Biochemist: The target is a cupredoxin domain-containing protein from an unclassified Piscinibacter: METRTMMTTARHWVAALMALHTLPAQAGDHVVPQKGNAFAVKRLEIRVGDTVRFLNLDPVPHNAFSLSPGNPFDTKILTKGESRDISFDNPGIVDIECAIHPGMQMSIEVRR

The binder is a nanobody, starting as: EVQLVESGGGLVQAGGSLRLSCVASGITIRDHYMAWYRQPPGNERDWVATIKGTLTLYADSVKGRFTVSRDNAKNTLYLQMNSLEPEDTATYYCWDSQSRIWGQGTLVTVSS

In silico complex, binder last:
């Protein structure tokens, strides 16, 4: 009894429920601490539309400002523990300084 | 050529007052972050005060005694120093954040 049953194993591959979604390009959160009269990050690479948070960890005031033509800005004064978010909407190299402390500087490369 | 020229330093007795001037040429300082620094003998330059527009900031050691101001018509930055103490003895420097130029300094000596 029970002759060979040729079982055709037509298996339906369950499509993976996990779609590989590249998340929509959303403003990336980058944090640049200010400590020891310095930006803790000297060079940062971001994409157009990304946001950078400048966070003052020093007891003295700082700002972060740029005169770079594609991305001019001024965080205004940040006291200890204050932060400010800056959006970078144009590609290029952005030179950033503290207007209070000479030599306190960094650069951000904004890529398409 | 951008220059900052300080004047008004001198010898003063403790409790006295001096007014320092910093005349800018080659730039207009109206909306710049500008600062006073001081270098006590044998020490590094220390931040004293910053001005931008109506914003003024002071180091804790000079709050209530020193006042930074600016006369845009004369392109001149001032530091009014009252209730001077021997610890205020230093060479005082004016600094412009946007041009990154220092003045040559003016010596203040406060005697006991």
């Amino acid at each position: 009894m029970e002759t060979r049953t040729m079982m055709t194993t037509a298996r339906h591959w369950v499509a993976a429920l996990m779609a590989l979604h590249t998340l929509p390009a959303q403003a990336g959160d980058h944090v640049v601490p200010q400590k020891g009269n310095a930006f803790a990050v000297k060079r940062l690479e971001i994409r157009v539309g990304d946001t950078v948070r400048f966070l003052n960890l020093d007891p003295v005031p700082h700002n972060a400002f740029s005169l770079s033509p594609g991305n001019p800005f001024d965080t205004k004064i940040l006291t200890k523990g204050e932060s400010r978010d800056i959006s970078f909407d144009n590609p290029g190299i952005v030179d950033i300084e503290c207007a209070i402390h000479p030599g306190m500087q960094m650069s951000i490369e904004v890529r398409r | 050529e951008v220059q900052l020229v300080e004047s008004g330093g001198g010898l003063v007795q403790a409790g006295g007052s001096l007014r320092l001037s910093c005349v800018a040429s080659g730039i207009t300082i109206r909306d710049h972050y500008m600062a006073w620094y001081r270098q006590p003998p044998g020490n590094e330059r220390d931040w004293v005060a910053t001005i931008k527009g109506t914003l003024t900031l002071y180091a804790d050691s000079v709050k209530g005694r020193f006042t930074v101001s600016r006369d845009n018509a004369k392109n001149t930055l001032y530091l009014q120093m009252n209730s001077l103490e021997p610890e205020d003895t230093a060479t005082y420097y004016c600094w412009d954040s946007q041009s990154r130029i220092w003045g040559q300094g003016t010596l203040v000596t406060v005697s006991s």

Where do they meet?

Structural biologist: Every structure and effect on binding here is computed, not measured. Numbering runs sequentially along each chain, without an antibody scheme. The target's site is mostly loops, including Pro61, Asn63, Leu67, Asp74, Lys76, Ile77 and Cys98 through Pro102, with Phe65 and Glu97 on strands. The nanobody covers it with all three CDR loops and framework residues Tyr37, Trp47 and Trp102.

Biochemist: What happens when the nanobody's tryptophan 95 is mutated to glycine?

Structural biologist: That is predicted to be damaging. In CDR3, Trp95 rests against the target's Ala99, Ile100 and Pro102. With glycine the complex cannot be modelled reliably, plausibly because a broad nonpolar surface disappears. The starting design remains the incumbent, our best so far.

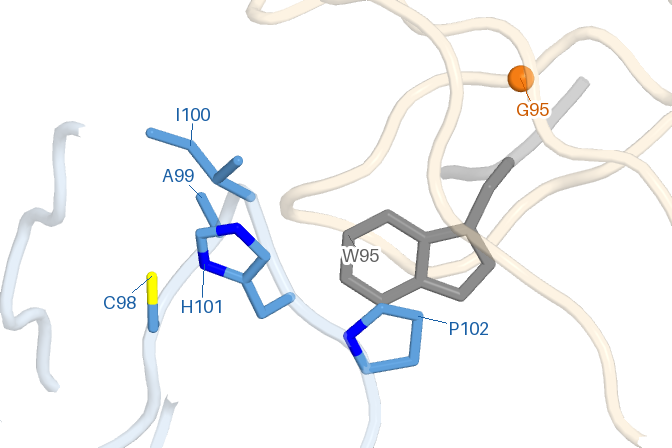
Tryptophan 95 to glycine, with the old residue gray, the new one orange and target residues Cys98 through Pro102 blue. Dashes in these pictures mark polar contacts in a single prediction; only those that persist from model to model count as bonds in the text.

Biochemist: And serine 97 to alanine?

Structural biologist: This mutation is predicted to be advantageous, and the candidate becomes the incumbent. Both versions of this CDR3 residue touch the target's Ala99. Shedding the hydroxyl probably suits that small nonpolar neighbor.

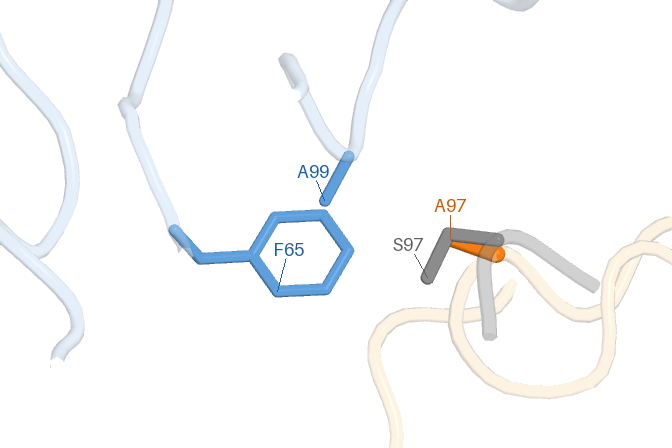
Serine 97 to alanine, beside target Phe65 and Ala99.

Biochemist: What about leucine 57 to proline, in CDR2?

Structural biologist: Proline is predicted to be damaging. Leu57 lies against the target's Pro61 and Ile77, whereas this candidate has no dependable placement. Proline may both remove packing and strain the backbone.

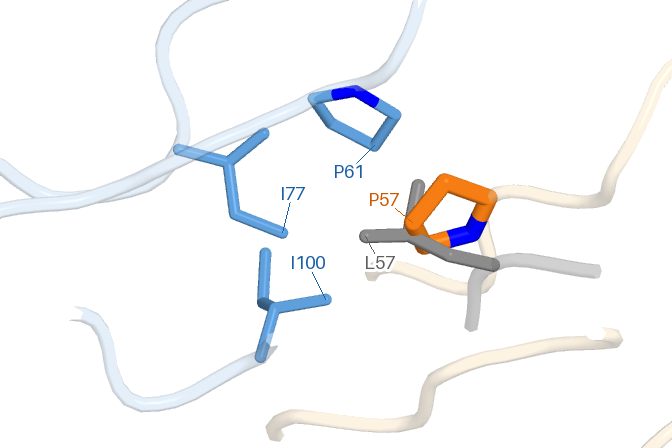
Leucine 57 to proline, near target Pro61, Ile77 and Ile100.

Biochemist: How does tyrosine 33 to isoleucine fare?

Structural biologist: It is predicted to be severely damaging. In CDR1, Tyr33 hydrogen-bonds to the target's Asp74 and presses against both it and Ala99. No trustworthy complex emerges with isoleucine, which presumably lacks the necessary reach and polar tip.

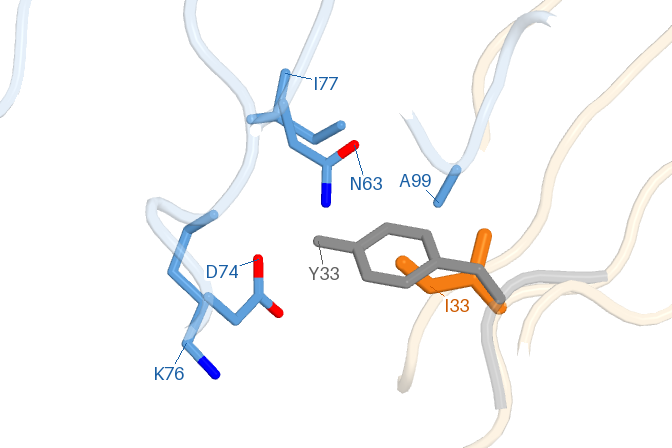
Tyrosine 33 to isoleucine, overlaid on the earlier design's pose, with target Asn63, Asp74 and Ala99.

Biochemist: Back in CDR3, glutamine 98 to leucine?

Structural biologist: The swap is predicted to be damaging. Glutamine contacts the target's Phe65 and Leu67, while leucine keeps only Leu67. Greater hydrophobicity apparently cannot compensate for missing Phe65.

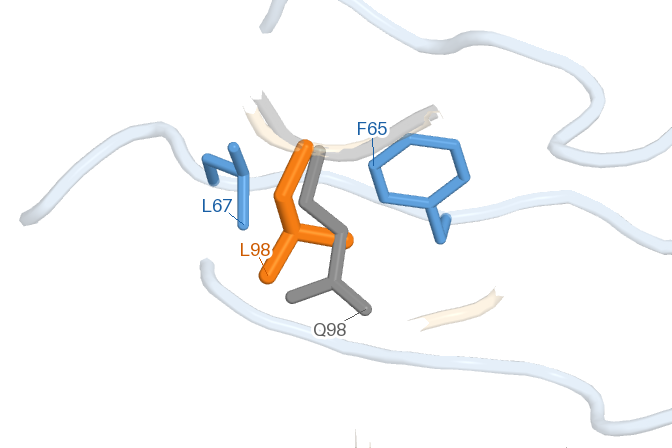
Glutamine 98 to leucine, beside target Phe65 and Leu67.

Biochemist: What does arginine 100 to histidine do?

Structural biologist: Histidine is predicted to be advantageous, and joins Ala97 in the incumbent. The CDR3 arginine forms a salt bridge with the target's Glu97; histidine instead hydrogen-bonds to that glutamate and nestles against it. A compact fit may be worth more here than a charge pair on a long, flexible side chain.

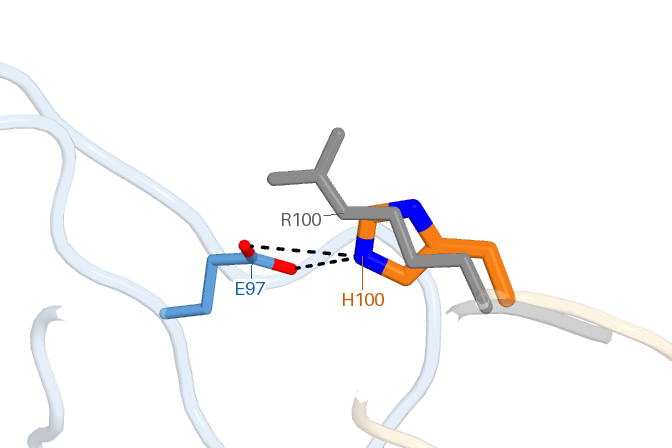
Arginine 100 to histidine, with target Glu97.

Biochemist: And lysine 52 to tyrosine, in CDR2?

Structural biologist: That is predicted to be tolerated, with essentially no change, so the incumbent keeps lysine. Lys52 only grazes the target's Asp74. Tyrosine gains a hydrogen bond to target Lys76, but the nanobody's Gln98 loses contact with target Phe65, and the two effects may cancel.

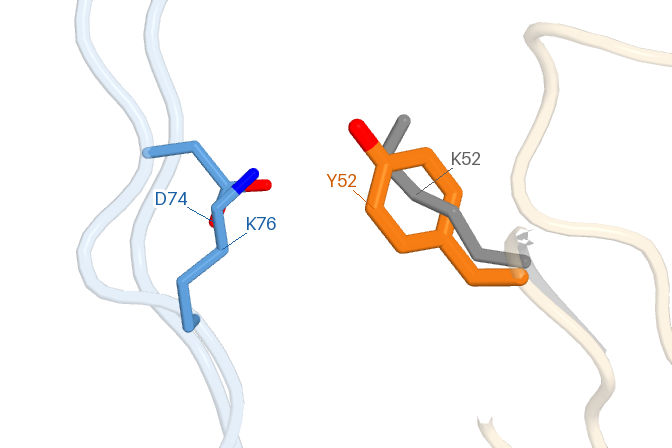
Lysine 52 to tyrosine, near target Asp74 and Lys76.

Biochemist: What about nearby threonine 50 to methionine?

Structural biologist: This one is predicted to be strongly damaging. Threonine just brushes the target's Ile100, and methionine makes fuller contact, so the contacts don't explain the loss. The longer side chain might crowd the interface.

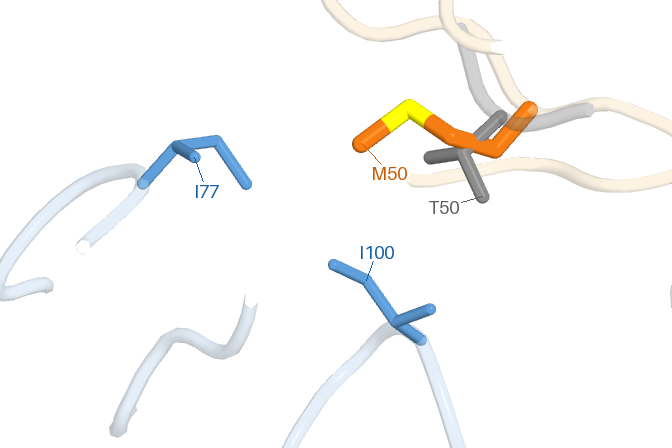
Threonine 50 to methionine, beside target Ile77 and Ile100.

Biochemist: How about alanine 97 to methionine?

Structural biologist: Here too, methionine is predicted to be highly damaging. Alanine sits against the target's Ala99, but the new candidate finds no convincing binding arrangement. Since serine and alanine both fit, I infer that space is tight.

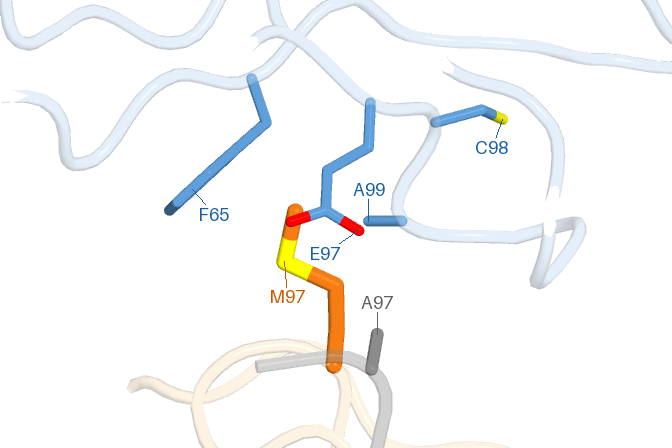
Alanine 97 to methionine, with target Phe65, Glu97, Cys98 and Ala99.

Biochemist: What comes of tyrosine 33 to phenylalanine?

Structural biologist: It is predicted to be severely damaging. In this incumbent, Tyr33 hydrogen-bonds to the target's Asn63 and Asp74, besides touching Asp74 and Ala99. Phenylalanine lacks only the hydroxyl, yet the complex becomes uncertain, suggesting those hydrogen bonds are central.

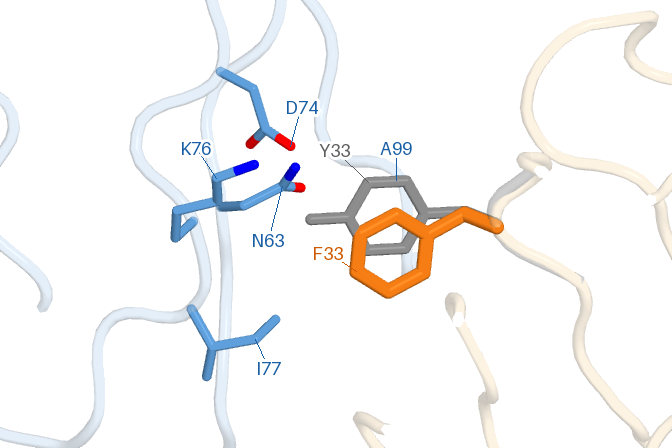
Tyrosine 33 to phenylalanine, superimposed on the earlier design's pose, with target Asn63, Asp74 and Ala99.

Biochemist: And leucine 57 to alanine?

Structural biologist: Alanine is predicted to be very damaging. It retains the target's Ile77 but no longer reaches Pro61, probably leaving a gap. A new contact between the nanobody's Leu55 and target Lys76 does not make up the difference.

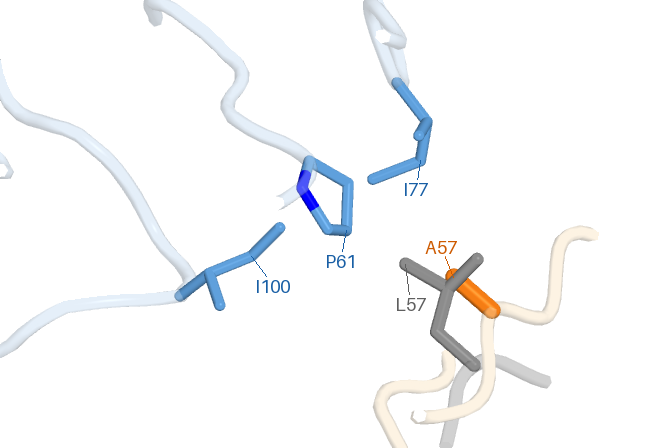
Leucine 57 to alanine, near target Pro61, Ile77 and Ile100.

Biochemist: What about tyrosine 33 to leucine?

Structural biologist: That mutation is predicted to be heavily damaging, and the candidate cannot be placed with confidence. Leucine's side chain cannot reproduce tyrosine's hydrogen bonds to target Asn63 and Asp74. As with isoleucine and phenylalanine, nonpolar bulk alone seems insufficient.

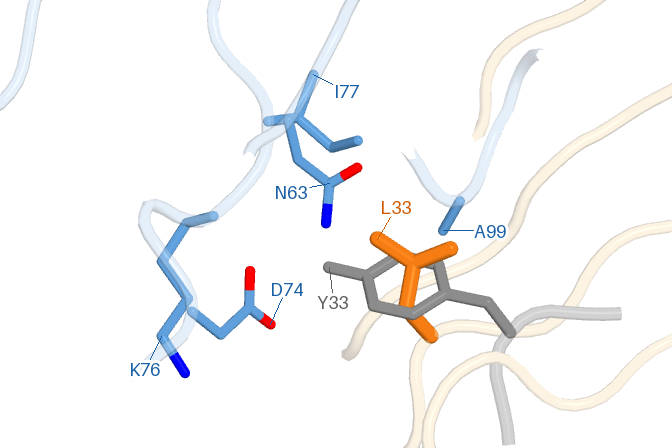
Tyrosine 33 to leucine, beside target Asn63, Asp74 and Ala99.

Biochemist: How does leucine 57 to methionine compare?

Structural biologist: It is predicted to be damaging. Both residues meet the target's Pro61 and Ile77, so the contacts offer no explanation. Methionine's more flexible chain may cost more to hold in place.

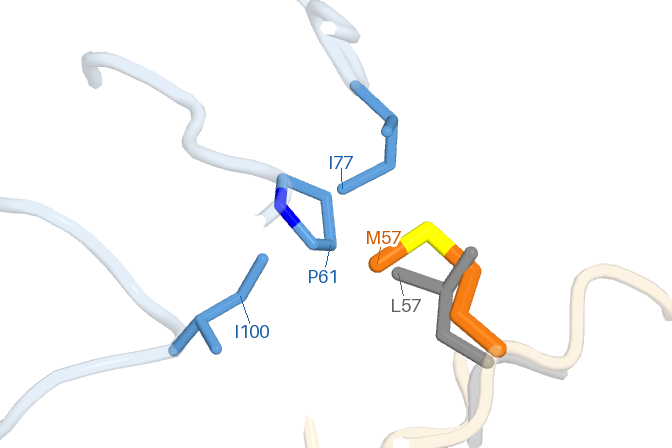
Leucine 57 to methionine, with target Pro61, Ile77 and Ile100.

Biochemist: And glutamine 98 to tyrosine?

Structural biologist: Tyrosine is predicted to be strongly advantageous, and is carried forward with Ala97 and His100. In the outgoing incumbent, Gln98 touches only the target's Phe65; tyrosine spans Phe65 and Leu67. Its broad aromatic ring probably covers this hydrophobic patch in a way leucine cannot.

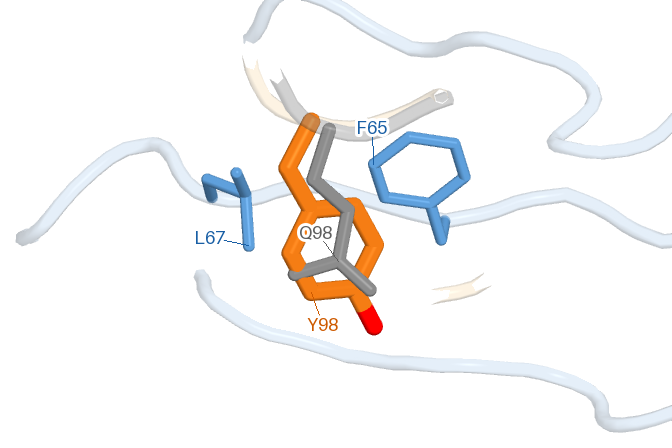
Glutamine 98 to tyrosine, beside target Phe65 and Leu67.

Biochemist: What does leucine 57 to isoleucine do?

Structural biologist: The change is predicted to be tolerated, roughly neutral, so leucine stays. Isoleucine preserves contact with the target's Pro61 and Ile77 and adds Ile100, while the nanobody's Trp47 picks up Pro61. These additions bring no clear benefit; either branched side chain of this size seems adequate.

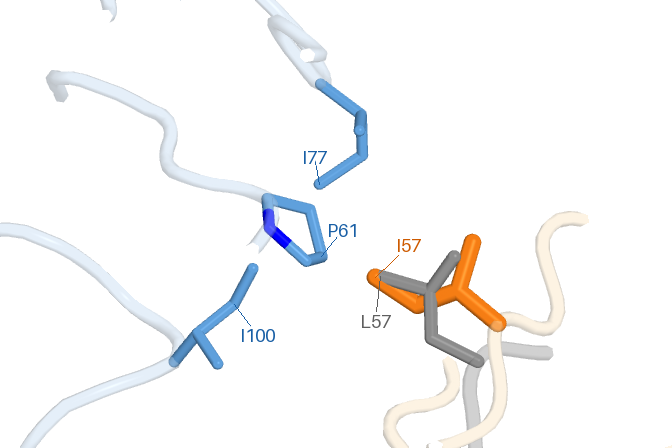
Leucine 57 to isoleucine, near target Pro61, Ile77 and Ile100.

Biochemist: How about histidine 100 to tyrosine?

Structural biologist: That is predicted to be strongly damaging. Histidine's hydrogen bond and packing with the target's Glu97 vanish. Tyrosine instead leans on target Pro102 and hydrogen-bonds to the backbone of Gly103. Since arginine and histidine both engage Glu97, abandoning it is the likely cost.

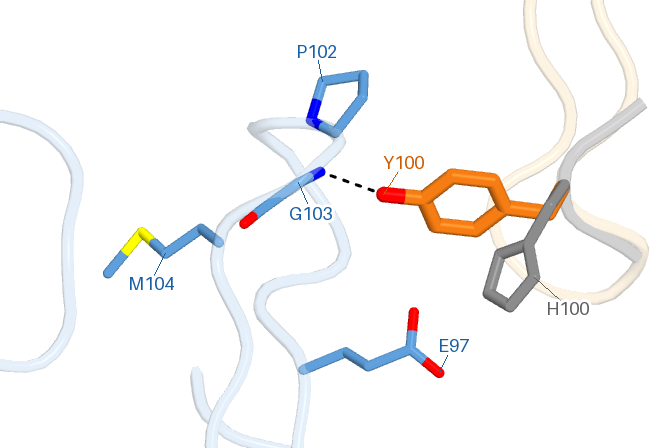
Histidine 100 to tyrosine, with target Glu97, Pro102 and Gly103.

Biochemist: Which candidate is best overall?

Structural biologist: The one combining serine 97 to alanine, arginine 100 to histidine and glutamine 98 to tyrosine, all in CDR3. Its interface is confidently modelled, and its predicted binding is far better than the starting design's. Its sequence is: EVQLVESGGGLVQAGGSLRLSCVASGITIRDHYMAWYRQPPGNERDWVATIKGTLTLYADSVKGRFTVSRDNAKNTLYLQMNSLEPEDTATYYCWDAYSHIWGQGTLVTVSS

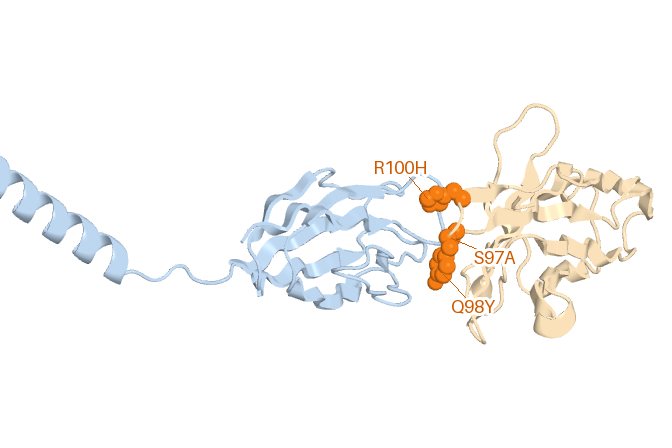
The whole final complex, with the target pale blue, the nanobody pale orange and the mutated side chains Ala97, Tyr98 and His100 as orange spheres.

Biochemist: So what does this target want from a binder?

Structural biologist: The predictions favor keeping Tyr33, with its hydroxyl toward target Asp74 and sometimes Asn63, and Trp95 across target Ala99, Ile100 and Pro102. Nanobody position 57 suits leucine or isoleucine, bridging target Pro61 and Ile77. In CDR3, they favor a small nonpolar residue at 97, tyrosine at 98 over target Phe65 and Leu67, and histidine at 100 against target Glu97.

The framework also takes part: Tyr37 hydrogen-bonds to the backbone of target Ile100, Trp47 touches that residue, and Tyr37 and Trp102 meet target Pro102. In CDR2, Leu55 contacts target Ile77. No mutation tests those positions.

The predictions discourage removing Tyr33's hydroxyl, stripping away Trp95, placing proline, alanine or methionine at 57, enlarging 50 or 97 to methionine, and giving up target Phe65 or Glu97 without adequate compensation.